The target was a putative bacterial transcriptional regulator of the ArsR family. Its binding site was largely helical, combining nonpolar side chains with several histidines and acidic residues.

Target sequence: MTATTDPSAAPECVHPEAVERVVRNAPAPAEVATVAALFKLLGDPTRARLLYALLEAGELCVCDLAAATGTSETTVSQALRLLRGADVVDGRREGRNVFYRLADSHVRMLLEVSRTHVSHPTGLEPR

Starting minibinder, 64 residues: SSEAAYEYIKSTLEEMIEAGRVDPDRLLIAAVLFYVAAKRGAEEERIEELERALREAKEMLKAQ

Predicted structure:
Amino acid sequence: MTATTDPSAAPECVHPEAVERVVRNAPAPAEVATVAALFKLLGDPTRARLLYALLEAGELCVCDLAAATGTSETTVSQALRLLRGADVVDGRREGRNVFYRLADSHVRMLLEVSRTHVSHPTGLEPR
Amino acid sequence: SSEAAYEYIKSTLEEMIEAGRVDPDRLLIAAVLFYVAAKRGAEEERIEELERALREAKEMLKAQ
């Protein structure tokens, strides 16, 4: 970065040392993509409701999920397909039914922390 | 790197636990980074360690 660049060029960085620090410490593109995909997946209220229903109940089939969340079975099935493809839920066949559950403890922990976060009053205060 | 991510999550959680006070935003960020680390195949022992720390910090936040 120099102060003598072409007048038609973009302005110089205001804080070049901070820019360098950010570039030096940038997460890998794959990490960024994983984080972005996670937020995109969780950014749907219907999918969020299904996930919290599974967190509460442990396992539910499509019809029970639909009843618990007030969502059509078609919509529930479509959401579960996306969640299963992203390894957020998995299904277990028992007789004629498939019971869905959260895929692992990592998903459960993320959902628990997120719920605790949004329930907490703003600010960093003890108790 | 995966080592740097692990150490960041661990130190962040330990700092809050030792202080007896949990910042909700830092906890959420730690949980997101933990999820990413687990999906990218971090060592199981490290994941279990971080999960225990996350759970402890979450319980502290609920009590605040």
């Amino acid at each position: 970065m120099t102060a003598t660049t072409d007048p038609s060029a973009a302005p110089e960085c205001v804080h070049p040392e901070a820019v360098e620090r950010v570039v030096r410490n940038a997460p890998a593109p794959a990490e960024v993509a994983t984080v972005a995909a996670l937020f995109k997946l969780l950014g749907d209220p219907t999918r969020a409701r299904l996930l919290y229903a599974l967190l509460e109940a442990g396992e539910l089939c499509v019809c029970d999920l639909a009843a618990a969340t007030g969502t059509s079975e078609t919509t529930v099935s479509q959401a579960l397909r996306l969640l299963r493809g992203a390894d957020v839920v998995d299904g277990r066949r028992e007789g004629r039914n498939v019971f869905y559950r959260l895929a692992d403890s990592h998903v459960r922990m993320l959902l628990e922390v997120s719920r605790t976060h949004v329930s907490h009053p703003t600010g960093l205060e003890p108790r | 790197s995966s080592e740097a991510a692990y150490e960041y999550i661990k130190s962040t959680l330990e700092e809050m636990i030792e202080a007896g006070r949990v910042d909700p935003d830092r906890l959420l960020i730690a949980a997101v980074l933990f999820y990413v680390a687990a999906k990218r195949g971090a060592e199981e022992e490290r994941i279990e360690e971080l999960e225990r720390a996350l759970r402890e910090a979450k319980e502290m936040l609920k009590a605040q």

All structures and binding effects described here were computed, and none was measured.

The binder's helix 2 lay across two stretches of the target, E31 to F39 and H106 to H120, while helix 3 ran alongside the second. Each change was made to the working design, the best sequence found up to that point.

## Design 1: R55W

Variant R55W was predicted to be affinity-preserving. In helix 3, R55 had rested against target M109 and formed a salt bridge with target E112. Tryptophan kept only the methionine contact, which suggested that the bridge was dispensable or that the large ring compensated for it. The change was not adopted.

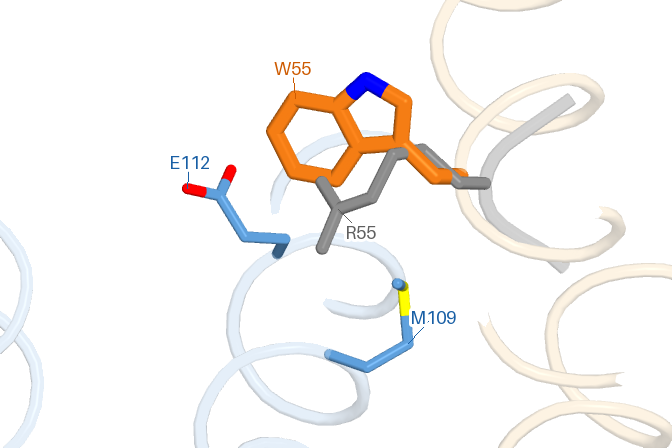
R55W is shown near M109 and E112, with the old side chain in gray, the new one in orange and target residues in blue. Only one of the repeated predictions is pictured each time, with dashes for its possible hydrogen bonds; the discussion ignores those that don't recur across predictions.

## Design 2: P24N

For mutant P24N, modelled binding was diminished. Proline, at the start of helix 2, had leaned against target H120, and with asparagine no reliable pose emerged. The rigid proline ring may have served both to meet the histidine and to start the helix. P24 stayed.

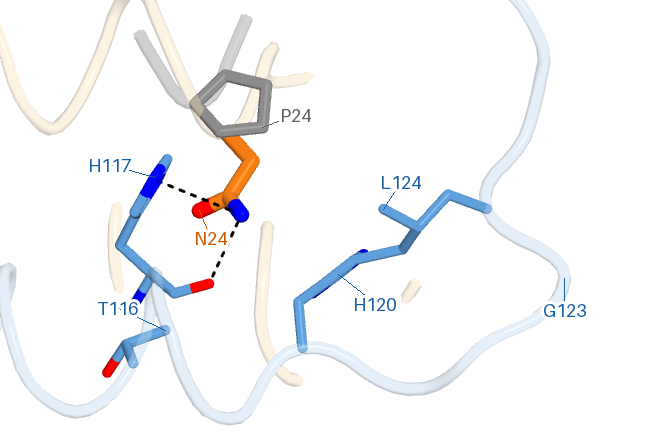
P24N is shown with target residues including T116, H117 and H120.

## Design 3: L61A

Given L61A, weaker binding was expected. Near the end of helix 3, leucine had reached target T116 and H120. The alanine variant could not be placed with confidence, but a methyl group was probably too short to cover that surface. Leucine was retained.

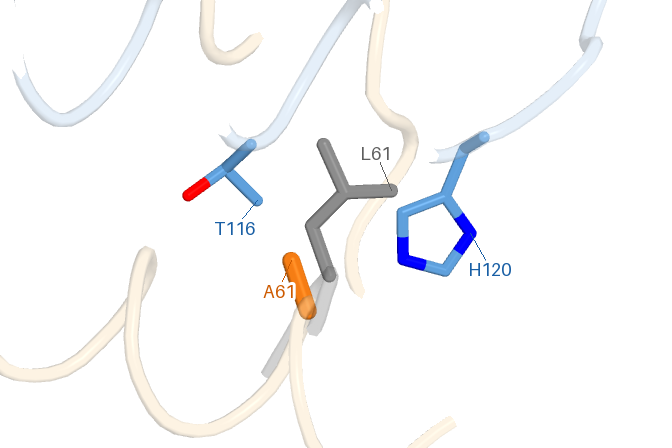
L61A is shown with target T116 and H120.

## Design 4: P24R

With P24R, predicted affinity fell below that of the working design. No dependable geometry replaced the contact between proline and target H120. A long, charged side chain had now fared like a short, neutral one, pointing to the loss of proline as the likely cost. The change was discarded.

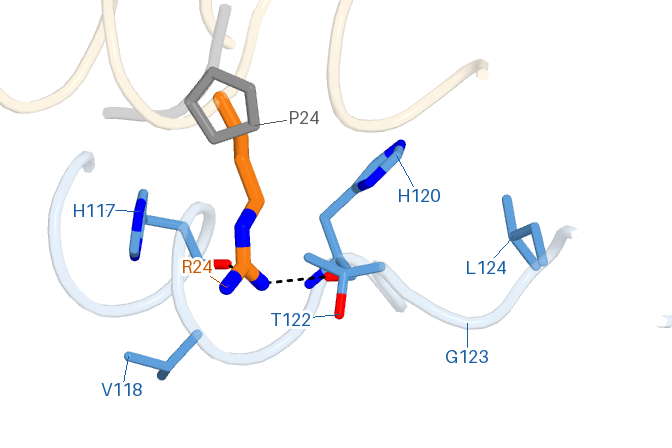
P24R is shown with target residues including H117, H120 and L124.

## Design 5: R40K

Variant R40K was computed to leave affinity about the same. Like arginine, lysine lay against target E31 from the far end of helix 2, and it also formed a salt bridge with that residue. Ion pairs exposed to water often yield little net energy, which may have applied here. The working design kept R40.

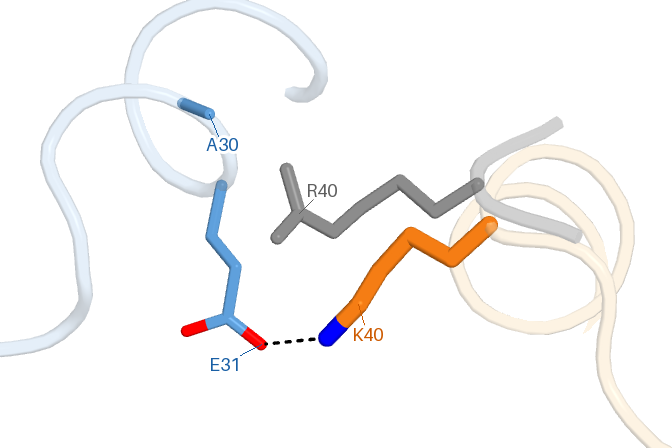
R40K is shown with target A30 and E31.

## Design 6: D23L

For mutant D23L, predicted binding was greatly diminished. D23 sat in the loop before helix 2 with no persistent target contact, and the leucine variant had no trustworthy pose, so contacts did not explain the loss. Aspartate just ahead of a helix often caps its exposed backbone amides, a role leucine could not have filled. D23 was kept.

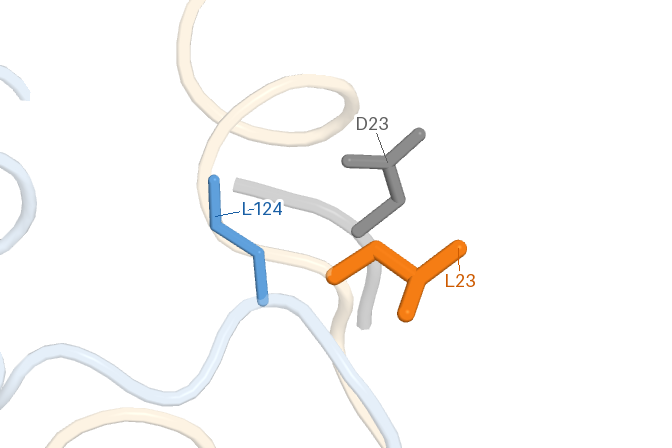
D23L is shown with target L124.

## Design 7: D25L

Given D25L, much weaker binding was expected. Early in helix 2, aspartate had formed a hydrogen bond with target H117. Leucine, whose placement remained uncertain, had no side-chain group able to make that bond. It also removed a negative charge that may have stabilized the helix's first turn. The change was rejected.

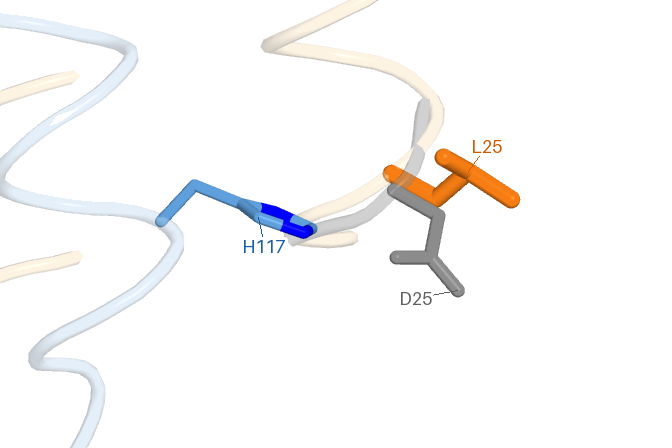
D25L is shown with target H117.

## Design 8: A53K

With A53K, the predicted affinity of the working design was retained. Neither alanine nor lysine engaged the target consistently from this helix 3 position, so the added length and charge were probably accommodated away from the interface. Alanine remained.

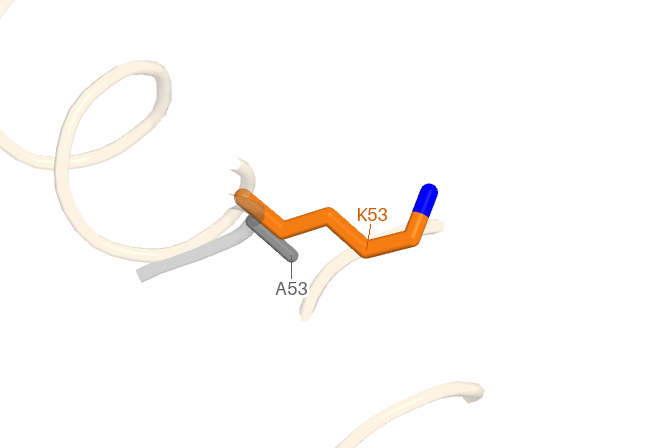
A53K is shown with no target residue near enough to draw.

## Design 9: E51K

Variant E51K was modelled as affinity-preserving. Glutamate in helix 3 had only grazed target S105 and M109, whereas lysine settled against both and hydrogen-bonded to S105. Meanwhile, binder R55 lost its salt bridge with target E112. The gains and the loss may have cancelled, or each may have mattered little. The change was not carried forward.

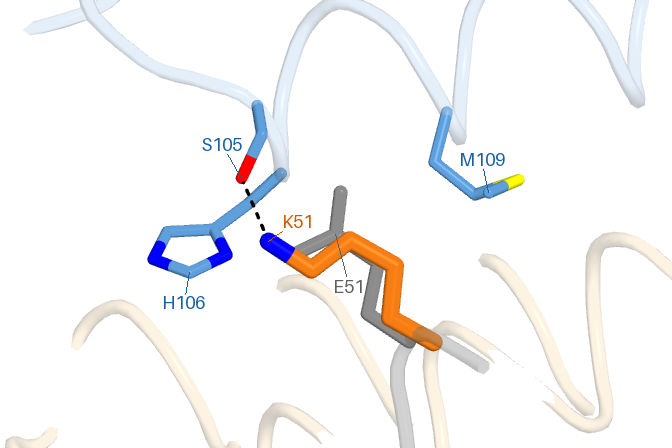
E51K is shown with target S105, H106 and M109.

## Design 10: F34Y

For mutant F34Y, predicted binding was enhanced. Phenylalanine in helix 2 had lain against target H106 and M109. Tyrosine preserved both contacts and added a hydrogen bond to H106. The gain plausibly came from its hydroxyl, which gave the histidine a polar partner without sacrificing the fit of the ring. This variant became the working design.

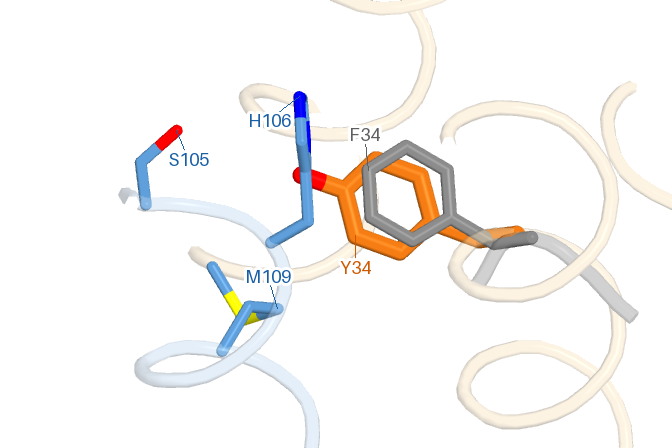
F34Y is shown with target S105, H106 and M109.

## Design 11: K58N

Given K58N, binding was expected to improve. In helix 3, lysine had touched target E112, V113 and T116, forming a salt bridge with E112. Asparagine gave up E112, stayed against the other two and hydrogen-bonded to T116. A short amide may have suited the threonine hydroxyl while losing less freedom on binding than a flexible lysine. K58N joined F34Y in the working design.

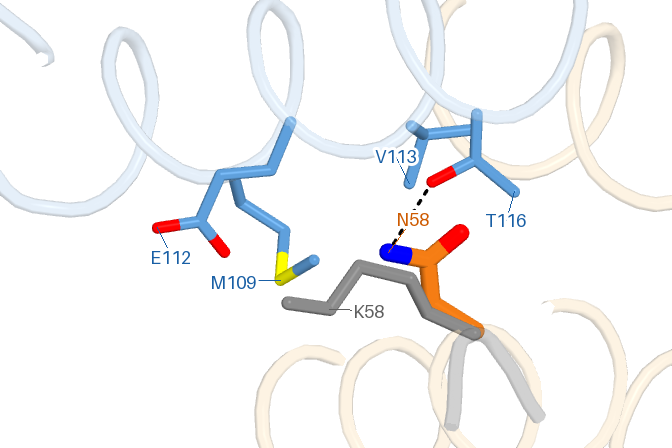
K58N is shown with target M109, E112, V113 and T116.

## Design 12: L61R

With L61R, computed affinity dropped relative to the working design. Leucine had contacted target T116 and H120, with its own backbone hydrogen-bonded to H120. Arginine still met T116 and bonded to the backbone of H120, but no longer nestled against that residue. Together with L61A, this suggested a need for nonpolar bulk beside the histidine. Leucine stayed.

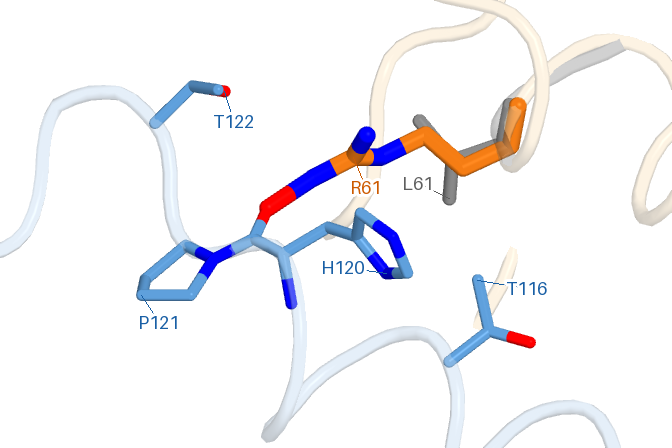
L61R is shown with target T116, H120, P121 and T122.

## Design 13: V32I

Variant V32I was predicted to bind about as well as the working design. Both side chains met target F39 from helix 2. Elsewhere, binder V36 lost contact with target V35, and binder K39 lost its hydrogen bond to the backbone of target D87. The extra carbon seemed to be tolerated without net benefit, and valine was kept.

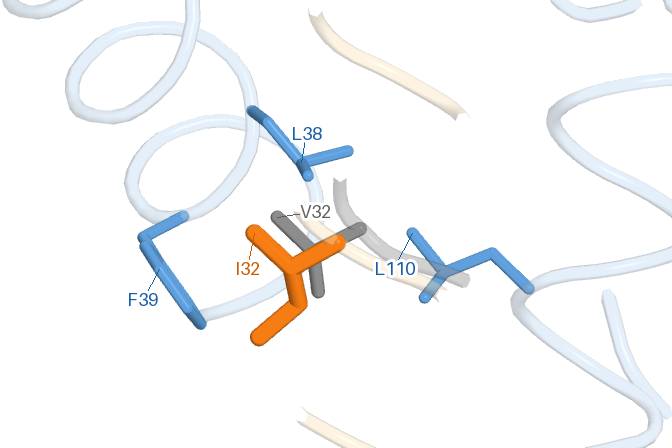
V32I is shown with target L38, F39 and L110.

## Design 14: A5R

For mutant A5R, modelled binding was preserved. Alanine in helix 1 had made no lasting target contact. Arginine reached target E31 to form a salt bridge, and binder R40 gained a contact with target A30. As with R40K, a new ion pair with E31 brought no evident advantage, and the change was set aside.

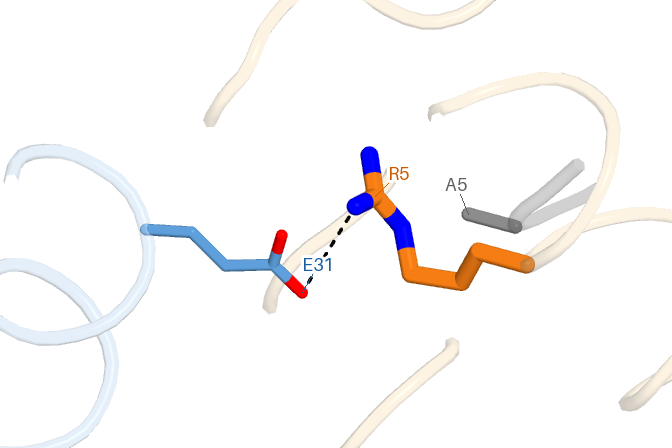
A5R is shown with target E31.

## Design 15: L27Y

Given L27Y, binding was expected to weaken sharply. Leucine in helix 2 had fitted against target V113, and the tyrosine variant yielded no well-defined pose. A larger, rigid ring with a polar tip may have crowded this nonpolar contact or disturbed the binder's own fold. L27 was retained.

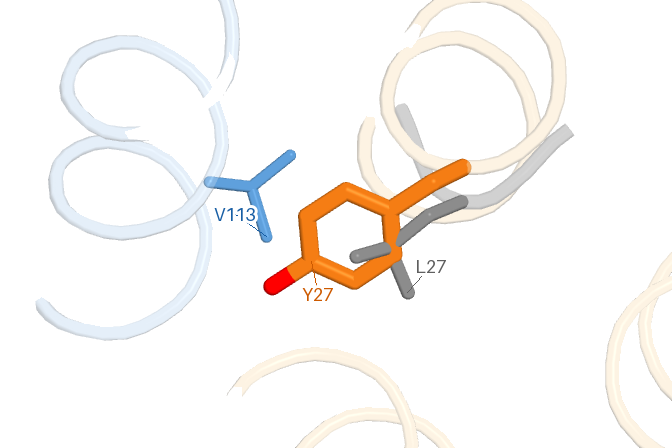
L27Y is shown with target V113.

## Design 16: R40N

With R40N, predicted affinity improved over the working design. Arginine had contacted target E31, whereas asparagine lay against both A30 and E31 and hydrogen-bonded to target T34. Binder Y35 and K39 also came against T34. In exchange, binder V36 lost contact with target V35, and binder K39 and E51 lost their hydrogen bonds to the target's D87 backbone and S105, respectively. Since the long lysine had made little difference at position 40, the shorter amide may have helped by letting helix 2 settle against T34. The change was adopted.

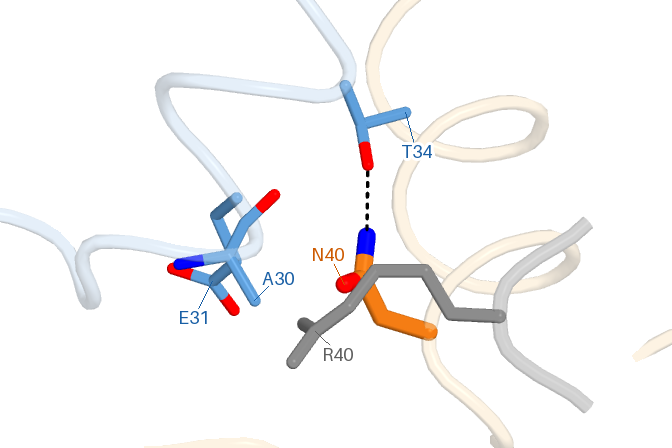
R40N is shown with target A30, E31 and T34.

## The final design

The best design was F34Y+R40N+K58N, which had a confidently modelled interface and was predicted to bind far better than the starting minibinder.

Final sequence: SSEAAYEYIKSTLEEMIEAGRVDPDRLLIAAVLYYVAAKNGAEEERIEELERALREANEMLKAQ

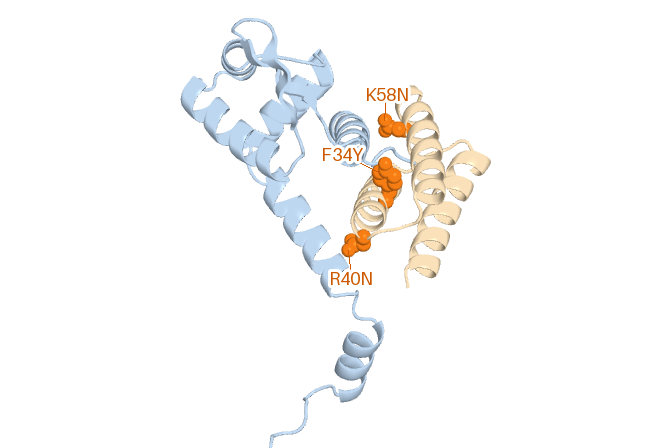
The final complex is shown with the target in pale blue, the binder in pale orange and the side chains of F34Y+R40N+K58N as orange spheres.

## What the predictions favored

The predictions favored a largely nonpolar face on helix 2. Binder L27 and A31 met target V113, binder L28 met target S114 and H117, and binder V32 met target F39, while binder Y35 spanned target T34, L38, H106 and V107. From helix 3, L54 covered target M109 and L61 covered target T116 and H120. Leucine was preferred at positions 27 and 61, and either valine or isoleucine served at 32.

Around that face, the favored changes placed neutral hydrogen-bonding side chains where they also kept close contact: tyrosine at 34 for target H106, and asparagine at 40 and 58 for target T34 and T116. New salt bridges to target E31 offered no predicted gain, and either bridge to target E112 could be given up.

The predictions argued against replacing binder D23, P24 or D25 at the start of helix 2, although D23 made no stable contact with the target. They also disfavored a bulky aromatic ring at 27 and a very small or positively charged side chain at 61.